The surface that the binder covers is a mostly polar stretch of helices and loops on a carboxymuconolactone decarboxylase-like domain-containing protein from Alteromonadales. It mixes acidic side chains and accessible backbone groups with small hydrophobic patches. Every structure and every change in binding described here comes from computation, and none has been measured.

Target sequence: MTNFDYHTPETASDVAASILSNIQDNVGFIPNIFALVAESECALQGLVALNSAFNASSFSAQEQQIILLATSTTNECVYCVAGHTAFSQNLDISNKIIKDMRDQQPTEIESFNVLANTVRQLIQGKGRVSSELIKHFFNAGFSKAQFLELVMGICVKTFTNYVSNSLSVELDDAFKPYTWQRPSDTRQQVA

Starting design, a 63-residue minibinder: QKIPLKEFREFMVKFKRYLLEELGMTFNEANPLQAAAENLYFAAQKGDEEAYRILRAMIEALQ

Predicted structure:
């Protein structure tokens, strides 16, 4: 793979360094995905702006992790699944639910199933979904605004999924306990 | 005995807004409190009477 740099506030442009410093203050370290995206000031600015908008969405903190985790499993991003596993544990999402989401299986909380399935169908269909799926989303108690916010969450997480999938971003120490094997890789091993 | 899903979702929107806008919390500060309210809801729906009482009081306080 082409080697990309993991930037620090000392190596990045002034604007990117400020963004990385804020991430460090809020997270406790600079996740490698942001450090690598900092090669482009405008890419880092766009990613952080969209991520902040999704964080401010009407979804709860746990619902946000379900959306981001489901996006990451569907796009088969090893890095992002590990990261959102760690964040989900920090939000007291049960290990059973986390395992169900990582395995792309139904879980005991039906609203989480609706979110995860809506995410999967949107990605797999390249944005085309049946009216029945959309109706089911509303019947589960989610709003029209939340459908658009869910699409925004897919887009921001797909950004980092694509960066990591294409550039093989290294797992941060904090994420290493939560490694995840792509289902497509597992099928190759079994076959 | 149970909290209707629609009532809980309306509460969570108000609660998130309250934490972020009225109390000025960061996402990092607000997120654990939102998760706690969600876990109270799941427990209450499984028949935990103390979880129901606590969550009902929180909903009433935010009306």
């Amino acid at each position: 793979m082409t080697n990309f740099d993991y930037h620090t506030p000392e190596t990045a442009s002034d604007v990117a360094a400020s963004i990385l410093s804020n991430i460090q203050d809020n997270v406790g370290f600079i996740p490698n995905i942001f450090a690598l995206v900092a090669e482009s000031e405008c890419a880092l600015q766009g990613l952080v702006a969209l991520n902040s908008a999704f964080n401010a969405s009407s979804f709860s903190a746990q619902e946000q992790q379900i959306i981001l985790l489901a996006t990451s499993t569907t796009n088969e991003c090893v890095y992002c699944v590990a990261g959102h596993t760690a964040f989900s544990q920090n939000l007291d999402i049960s290990n059973k639910i986390i395992k169900d989401m990582r395995d792309q299986q139904p879980t005991e909380i039906e609203s989480f199933n609706v979110l995860a399935n809506t995410v999967r169908q949107l990605i797999q269909g390249k944005g085309r979904v049946s009216s029945e799926l959309i109706k089911h989303f509303f019947n589960a108690g989610f709003s029209k605004a939340q459908f658009l916010e869910l699409v925004m969450g897919i887009c921001v997480k797909t950004f980092t999924n694509y960066v990591s999938n294409s550039l093989s971003v290294e797992l941060d120490d904090a994420f290493k306990p939560y490694t995840w094997q792509r289902p497509s890789d597992t099928r190759q091993q079994v076959a | 005995q149970k909290i209707p899903l629609k009532e809980f979702r309306e509460f969570m929107v108000k609660f998130k807004r309250y934490l972020l806008e009225e109390l000025g919390m960061t996402f990092n500060e607000a997120n654990p409190l939102q998760a706690a309210a969600e876990n109270l809801y799941f427990a209450a729906q499984k028949g935990d009477e103390e979880a129901y009482r606590i969550l009902r009081a929180m909903i009433e306080a935010l009306q």

The binder approaches with its first two helices. From helix 1, R9 and K16 reach the target's E63 and the backbone around its S57. Helix 2 runs from F27, beside the target's N55 and A56, past the target's S60 to Q62 segment, and on to F42 and K46 near the target's I109 and E108. Each round makes substitutions in the parent, the best design so far, and is compared with it.

Round 1 is R9T+E38K+F42Y. Against the target, this form is predicted to perform far worse than the parent. In the parent, R9 forms a salt bridge with the target's E63 and lies against its G141 and F142. The binder's E38 hydrogen-bonds to the target's S60 and the backbone of its Q62, while F42 rests on the target's I109 and F112. The variant has no reliable bound structure, so its contacts are unknown. Threonine is probably too short to replace the arginine, lysine cannot accept hydrogen bonds as glutamate does, and tyrosine brings a hydroxyl to a nonpolar patch. Any of these could contribute.

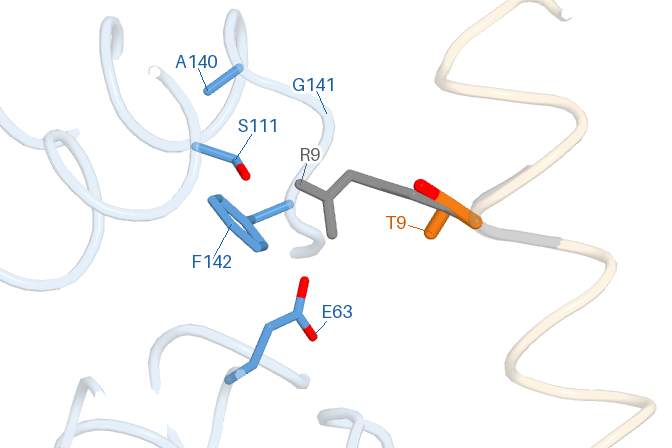
R9T near the target's E63, G141 and F142, with the variant laid onto the parent's pose, the old side chain in gray, the new one in orange and target residues in blue. Throughout, dashed lines are the polar contacts of just the one model drawn; the text goes by what most predictions agree on, which may be fewer bonds.

Round 2 is K16D+F27L+E38D. Under these substitutions, the predicted affinity drops sharply. The parent's K16 hydrogen-bonds to the backbone of the target's N55, S57 and F59, and its F27 covers the target's N55 and A56. Again the variant cannot be placed with confidence. A lysine amine suits a cluster of backbone carbonyls, which aspartate would tend to repel. Leucine gives up the flat ring at position 27, and aspartate at 38 keeps the charge but shortens the reach. The separate costs are unresolved.

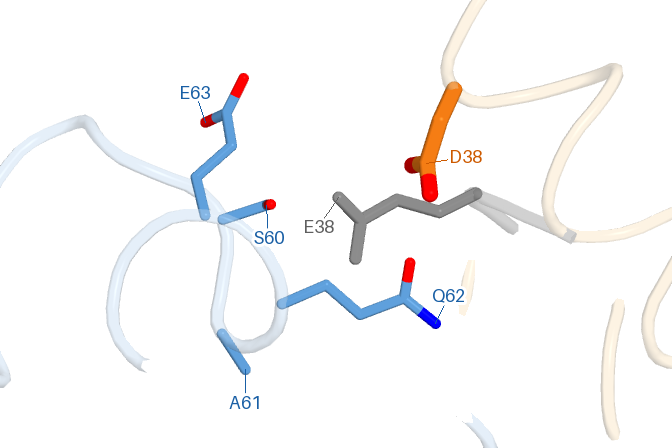
E38D beside the target's S60, A61, Q62 and E63.

Round 3 is L5Q, and the computed verdict is strongly stabilizing for binding. In helix 1, L5 only grazes the target's A140, and Q5 grazes both that residue and the target's S111. Elsewhere, the binder's N28 loses a hydrogen bond to the backbone of the target's N26, and its E38 no longer sits close to the like charge of the target's E63. A polar side chain may suit this edge of the interface, and less repulsion could help, but the contacts do not readily explain so large a gain. The L5Q design becomes the parent.

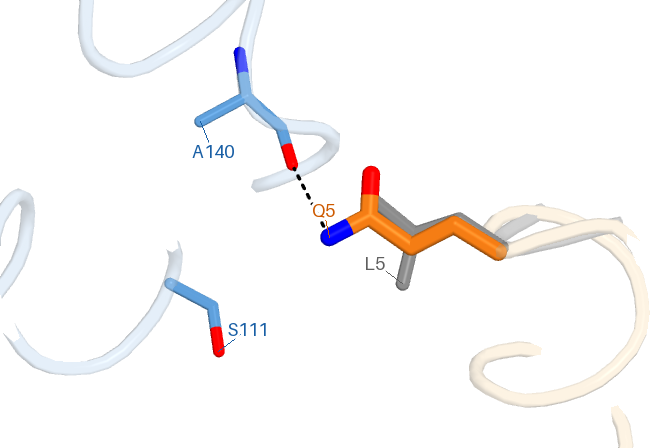
L5Q next to the target's S111 and A140.

Round 4 is F27L+A35V+E38T. Per the model, the combination probably lowers affinity by a wide margin. L27 still meets the target's N55 but loses the contact F27 has with its A56. The binder's A35 fits against the target's Q62 and L91, whereas V35 meets L91 and D92. T38 touches the target's Q62 but makes none of the glutamate's hydrogen bonds. The binder's N39 also loses its hydrogen bonds to the target's Q62 and D92 backbone, and Q34 no longer nestles against the target's A61. A new contact between the binder's V13 and the target's S58 does not compensate. Together these changes suggest that helix 2 sits less snugly.

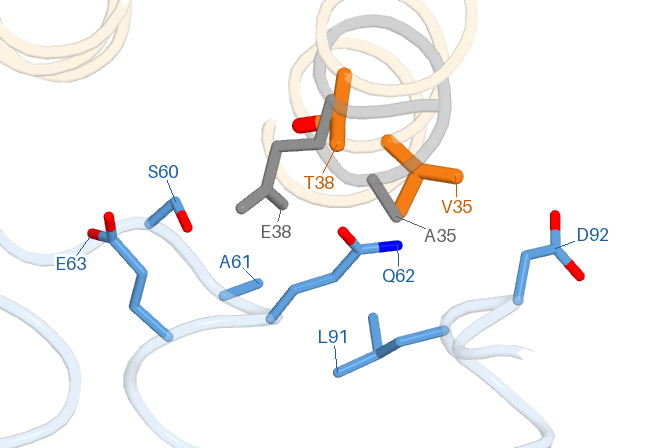
E38T and A35V facing the target's S60 to E63 segment, L91 and D92.

Round 5 is M25L+N28A+R53E. Should these be adopted, the target is expected to be held more tightly. Position 25, in a binder loop, and position 53, in helix 3, make no lasting contact with the target before or after. A28, like N28 in the parent, just brushes the target's N26. The contacts leave the gain unexplained, although alanine's preference for helices might steady helix 2. All three substitutions pass into the parent.

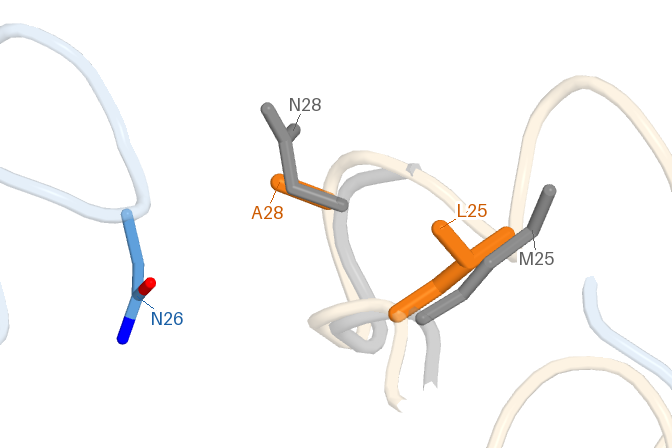
N28A and M25L, shown with the target's N26.

Round 6 is A28L. Against the target, the leucine form is predicted to perform worse than the parent. Where A28 skims the target's N26, L28 presses against it, so added contact does not bring a better result. A bulky hydrocarbon may be a poor neighbor for that polar amide. The parent keeps A28.

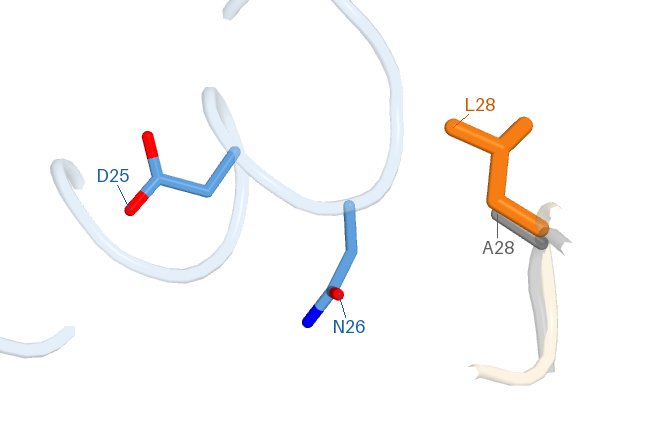
A28L alongside the target's D25 and N26.

Round 7 is Q5S+F27Q. Under this pair, the modelled affinity falls steeply. Q5 has only glancing contact with the target's S111 and A140, while F27 lies across its N55 and A56. No dependable bound structure emerges for the variant. Trading a broad ring for a flexible amide is a plausible cause, but position 5 has already mattered despite its faint contacts, so the serine may share responsibility.

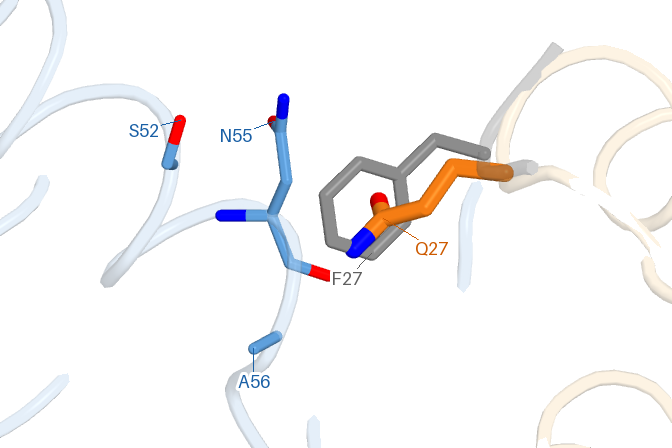
F27Q near the target's S52, N55 and A56.

Round 8 is E38L+F42L, computed to be strongly destabilizing for binding. The variant's position on the target is uncertain, but the chemistry removed is clear. Leucine at 38 cannot reproduce the hydrogen bonds to the target's S60 and Q62 backbone, and could leave those groups covered without partners. Leucine at 42 stays hydrophobic but offers less surface than phenylalanine for spanning the target's I109 and F112.

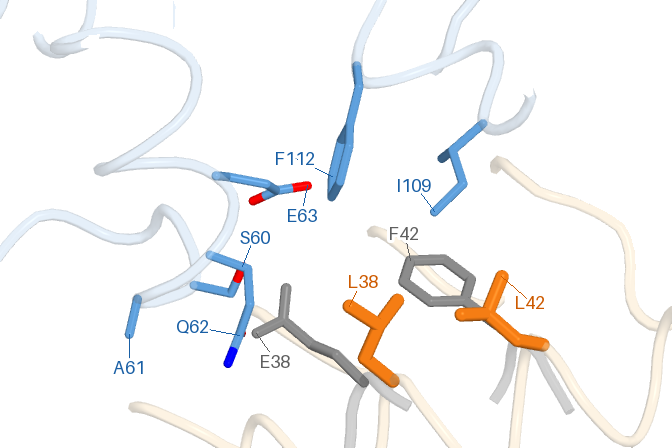
E38L and F42L with the target's S60 to E63 segment, I109 and F112.

Round 9 is E38R+F42L. Per the model, this pair probably weakens binding greatly, and it too lacks a trustworthy bound structure. A positive charge near the target's E63 might look attractive, but arginine is a bulky hydrogen-bond donor, and the parent's E38 probably serves as an acceptor for the target's S60 and Q62 backbone. Because F42L is present here and in round 8, neither round isolates position 38.

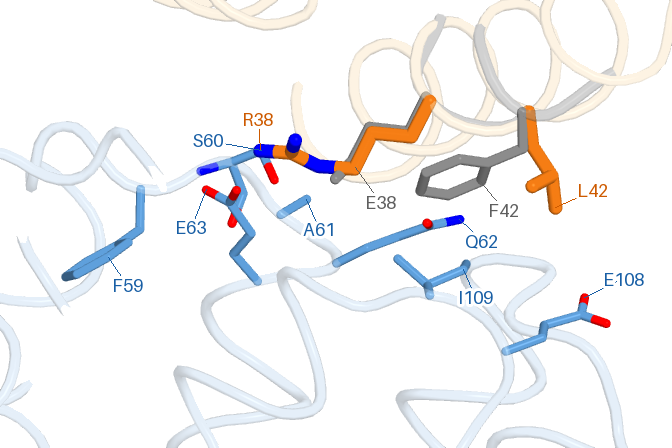
E38R and F42L laid onto the parent's pose, with the target's F59 to E63 segment, E108 and I109.

Round 10 is Q34K. Should it be adopted, the target is predicted to be held far more weakly. Q34, in helix 2, sits against the target's A61 and hydrogen-bonds to its backbone. With lysine there, no convincing bound arrangement is found. This substitution stands alone, so the loss belongs to position 34. A neutral amide can both donate and accept hydrogen bonds, and a longer, charged side chain that only donates probably cannot fill the same role.

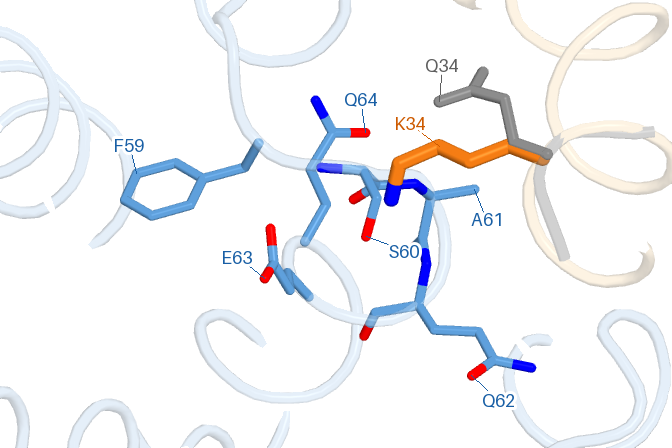
Q34K laid onto the parent's pose, beside the target's F59 to Q64 segment.

Round 11 is V13I+I54E. Under these substitutions, the predicted affinity moves upward. In helix 1, I13 makes the same marginal contact with the target's S58 as V13, and position 54 in helix 3 has no persistent target contact with either residue. The contacts offer no explanation, and the benefit may arise within the binder itself. Both substitutions join the parent.

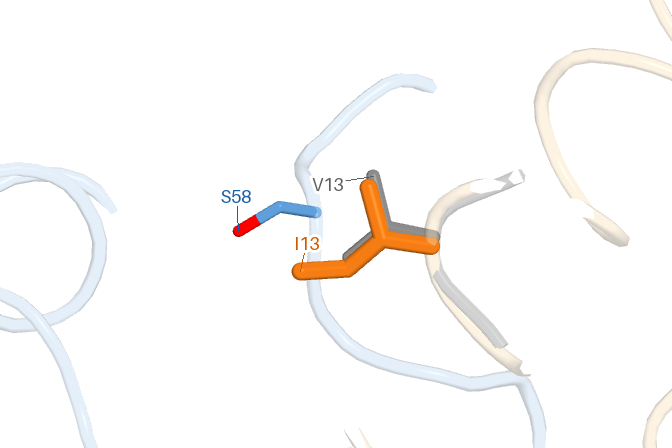
V13I next to the target's S58.

Round 12 is R9Q+F42I+K46R, and the computed effect on binding is strongly destabilizing. The parent's R9 pairs with the target's E63, lies against its G141 and F142, and by now also hydrogen-bonds to the G141 backbone. Q9 stays against G141 and bonds to the target's A140 backbone instead, losing the salt bridge and the F142 contact. I42 reaches the target's I109 but not its F112, and the binder's E38 loses its close fit against the target's S60. R46 keeps the salt bridge that K46 makes with the target's E108, so positions 9 and 42 are the likelier sources of the loss.

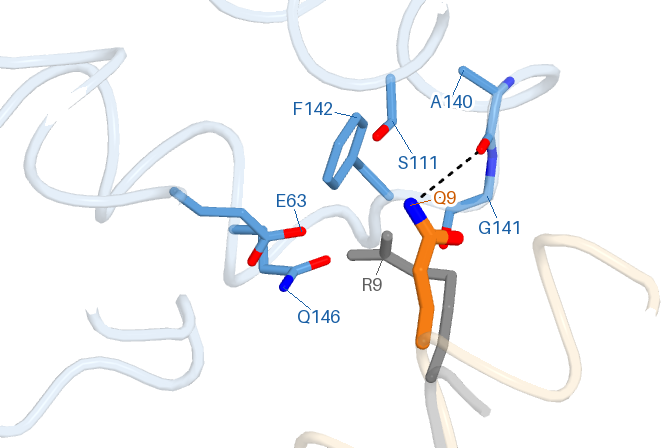
R9Q among the target's E63, A140, G141 and F142.

Round 13 is Q5E. Per the model, it probably leaves affinity about where it is. E5 brushes the target's S111 and A140 just as Q5 does. Taken with round 3, this suggests that a polar side chain of this size suits the position whether neutral or acidic. The parent retains Q5.

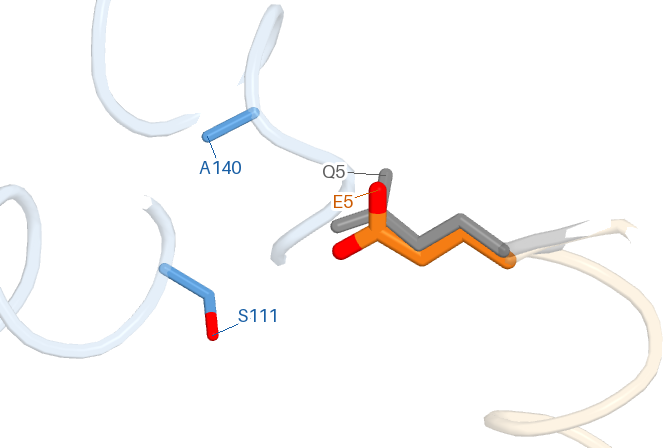
Q5E beside the target's S111 and A140.

Round 14 is A35H. Should this be adopted, the target is expected to be held much more weakly. The methyl group of A35 tucks against the target's Q62 and L91, and the histidine variant cannot be positioned reliably. The likely reason is that an imidazole ring has no room there. This fits round 4, where valine at the same position accompanies lost contacts along helix 2, although other substitutions are present in that variant.

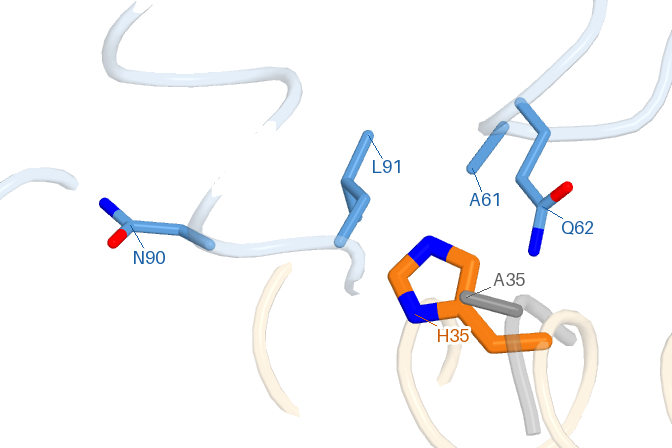
A35H facing the target's A61, Q62, N90 and L91.

Round 15 is R9H+F27S. Against the target, this form is predicted to perform far worse than the parent. H9 retains contact with the target's F142 but loses the arginine's interactions with its E63 and G141. S27 makes no sustained contact where F27 covers the target's N55 and A56. The binder's E38 also loses its packing against the target's S60 and its hydrogen bond to the Q62 backbone. Shorter side chains at two separate sites seem to loosen the center of the interface as well.

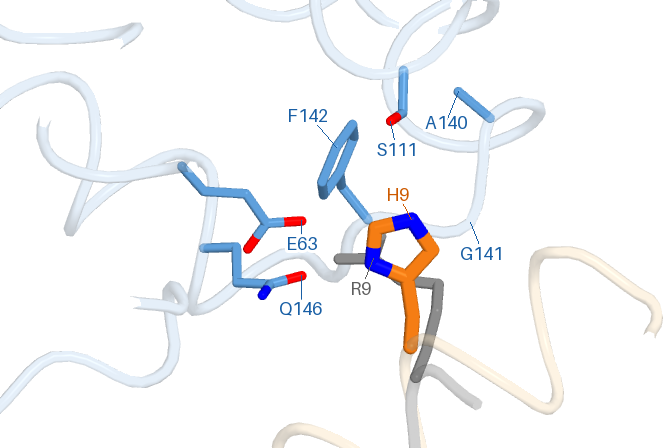
R9H near the target's E63, G141 and F142.

The best design overall is the parent from round 11, which carries L5Q+V13I+M25L+N28A+R53E+I54E. It is predicted to bind far better than the starting design, and its modelled interface is confident.

Final design: QKIPQKEFREFMIKFKRYLLEELGLTFAEANPLQAAAENLYFAAQKGDEEAYEELRAMIEALQ

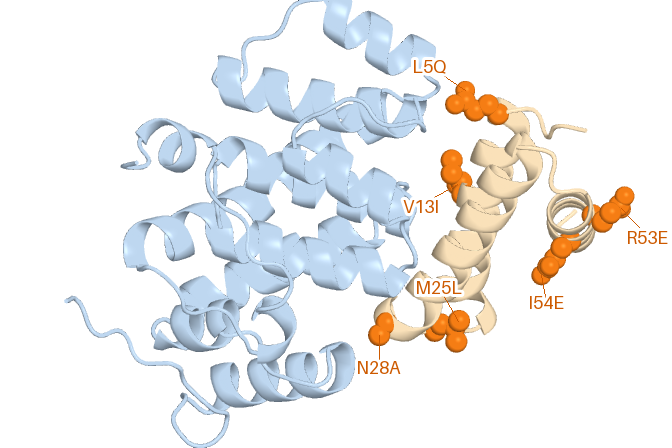
The whole final complex, with the target in pale blue, the binder in pale orange and the side chains that differ from the start as orange spheres.

For this target, the predictions favor a binder that meets the S60 to Q62 segment with well-matched polar groups and a close fit. On the binder, that means a neutral amide at Q34 for the target's A61 backbone, a small side chain at A35 against its Q62 and L91, and the reach and hydrogen bonding of glutamate at E38. The binder's N31 and N39 support this region, though neither is varied. Around it, the favored design places a long cation at R9 for the target's E63, an amine at K16 for the backbone of its N55, S57 and F59, and a positive charge at position 46 for its E108. Phenylalanines at binder positions 27 and 42 cover the target's N55/A56 and I109/F112 patches.

The evidence against lysine at 34 and histidine at 35 comes from single substitutions. The case against shortening 9, reversing the charge at 16, replacing 38 or removing the rings at 27 and 42 rests on combined substitutions and lost contacts. The predicted gains all come from positions at the edge of the interface or away from it, where the model prefers glutamine or glutamate to leucine at 5, and alanine to leucine at 28.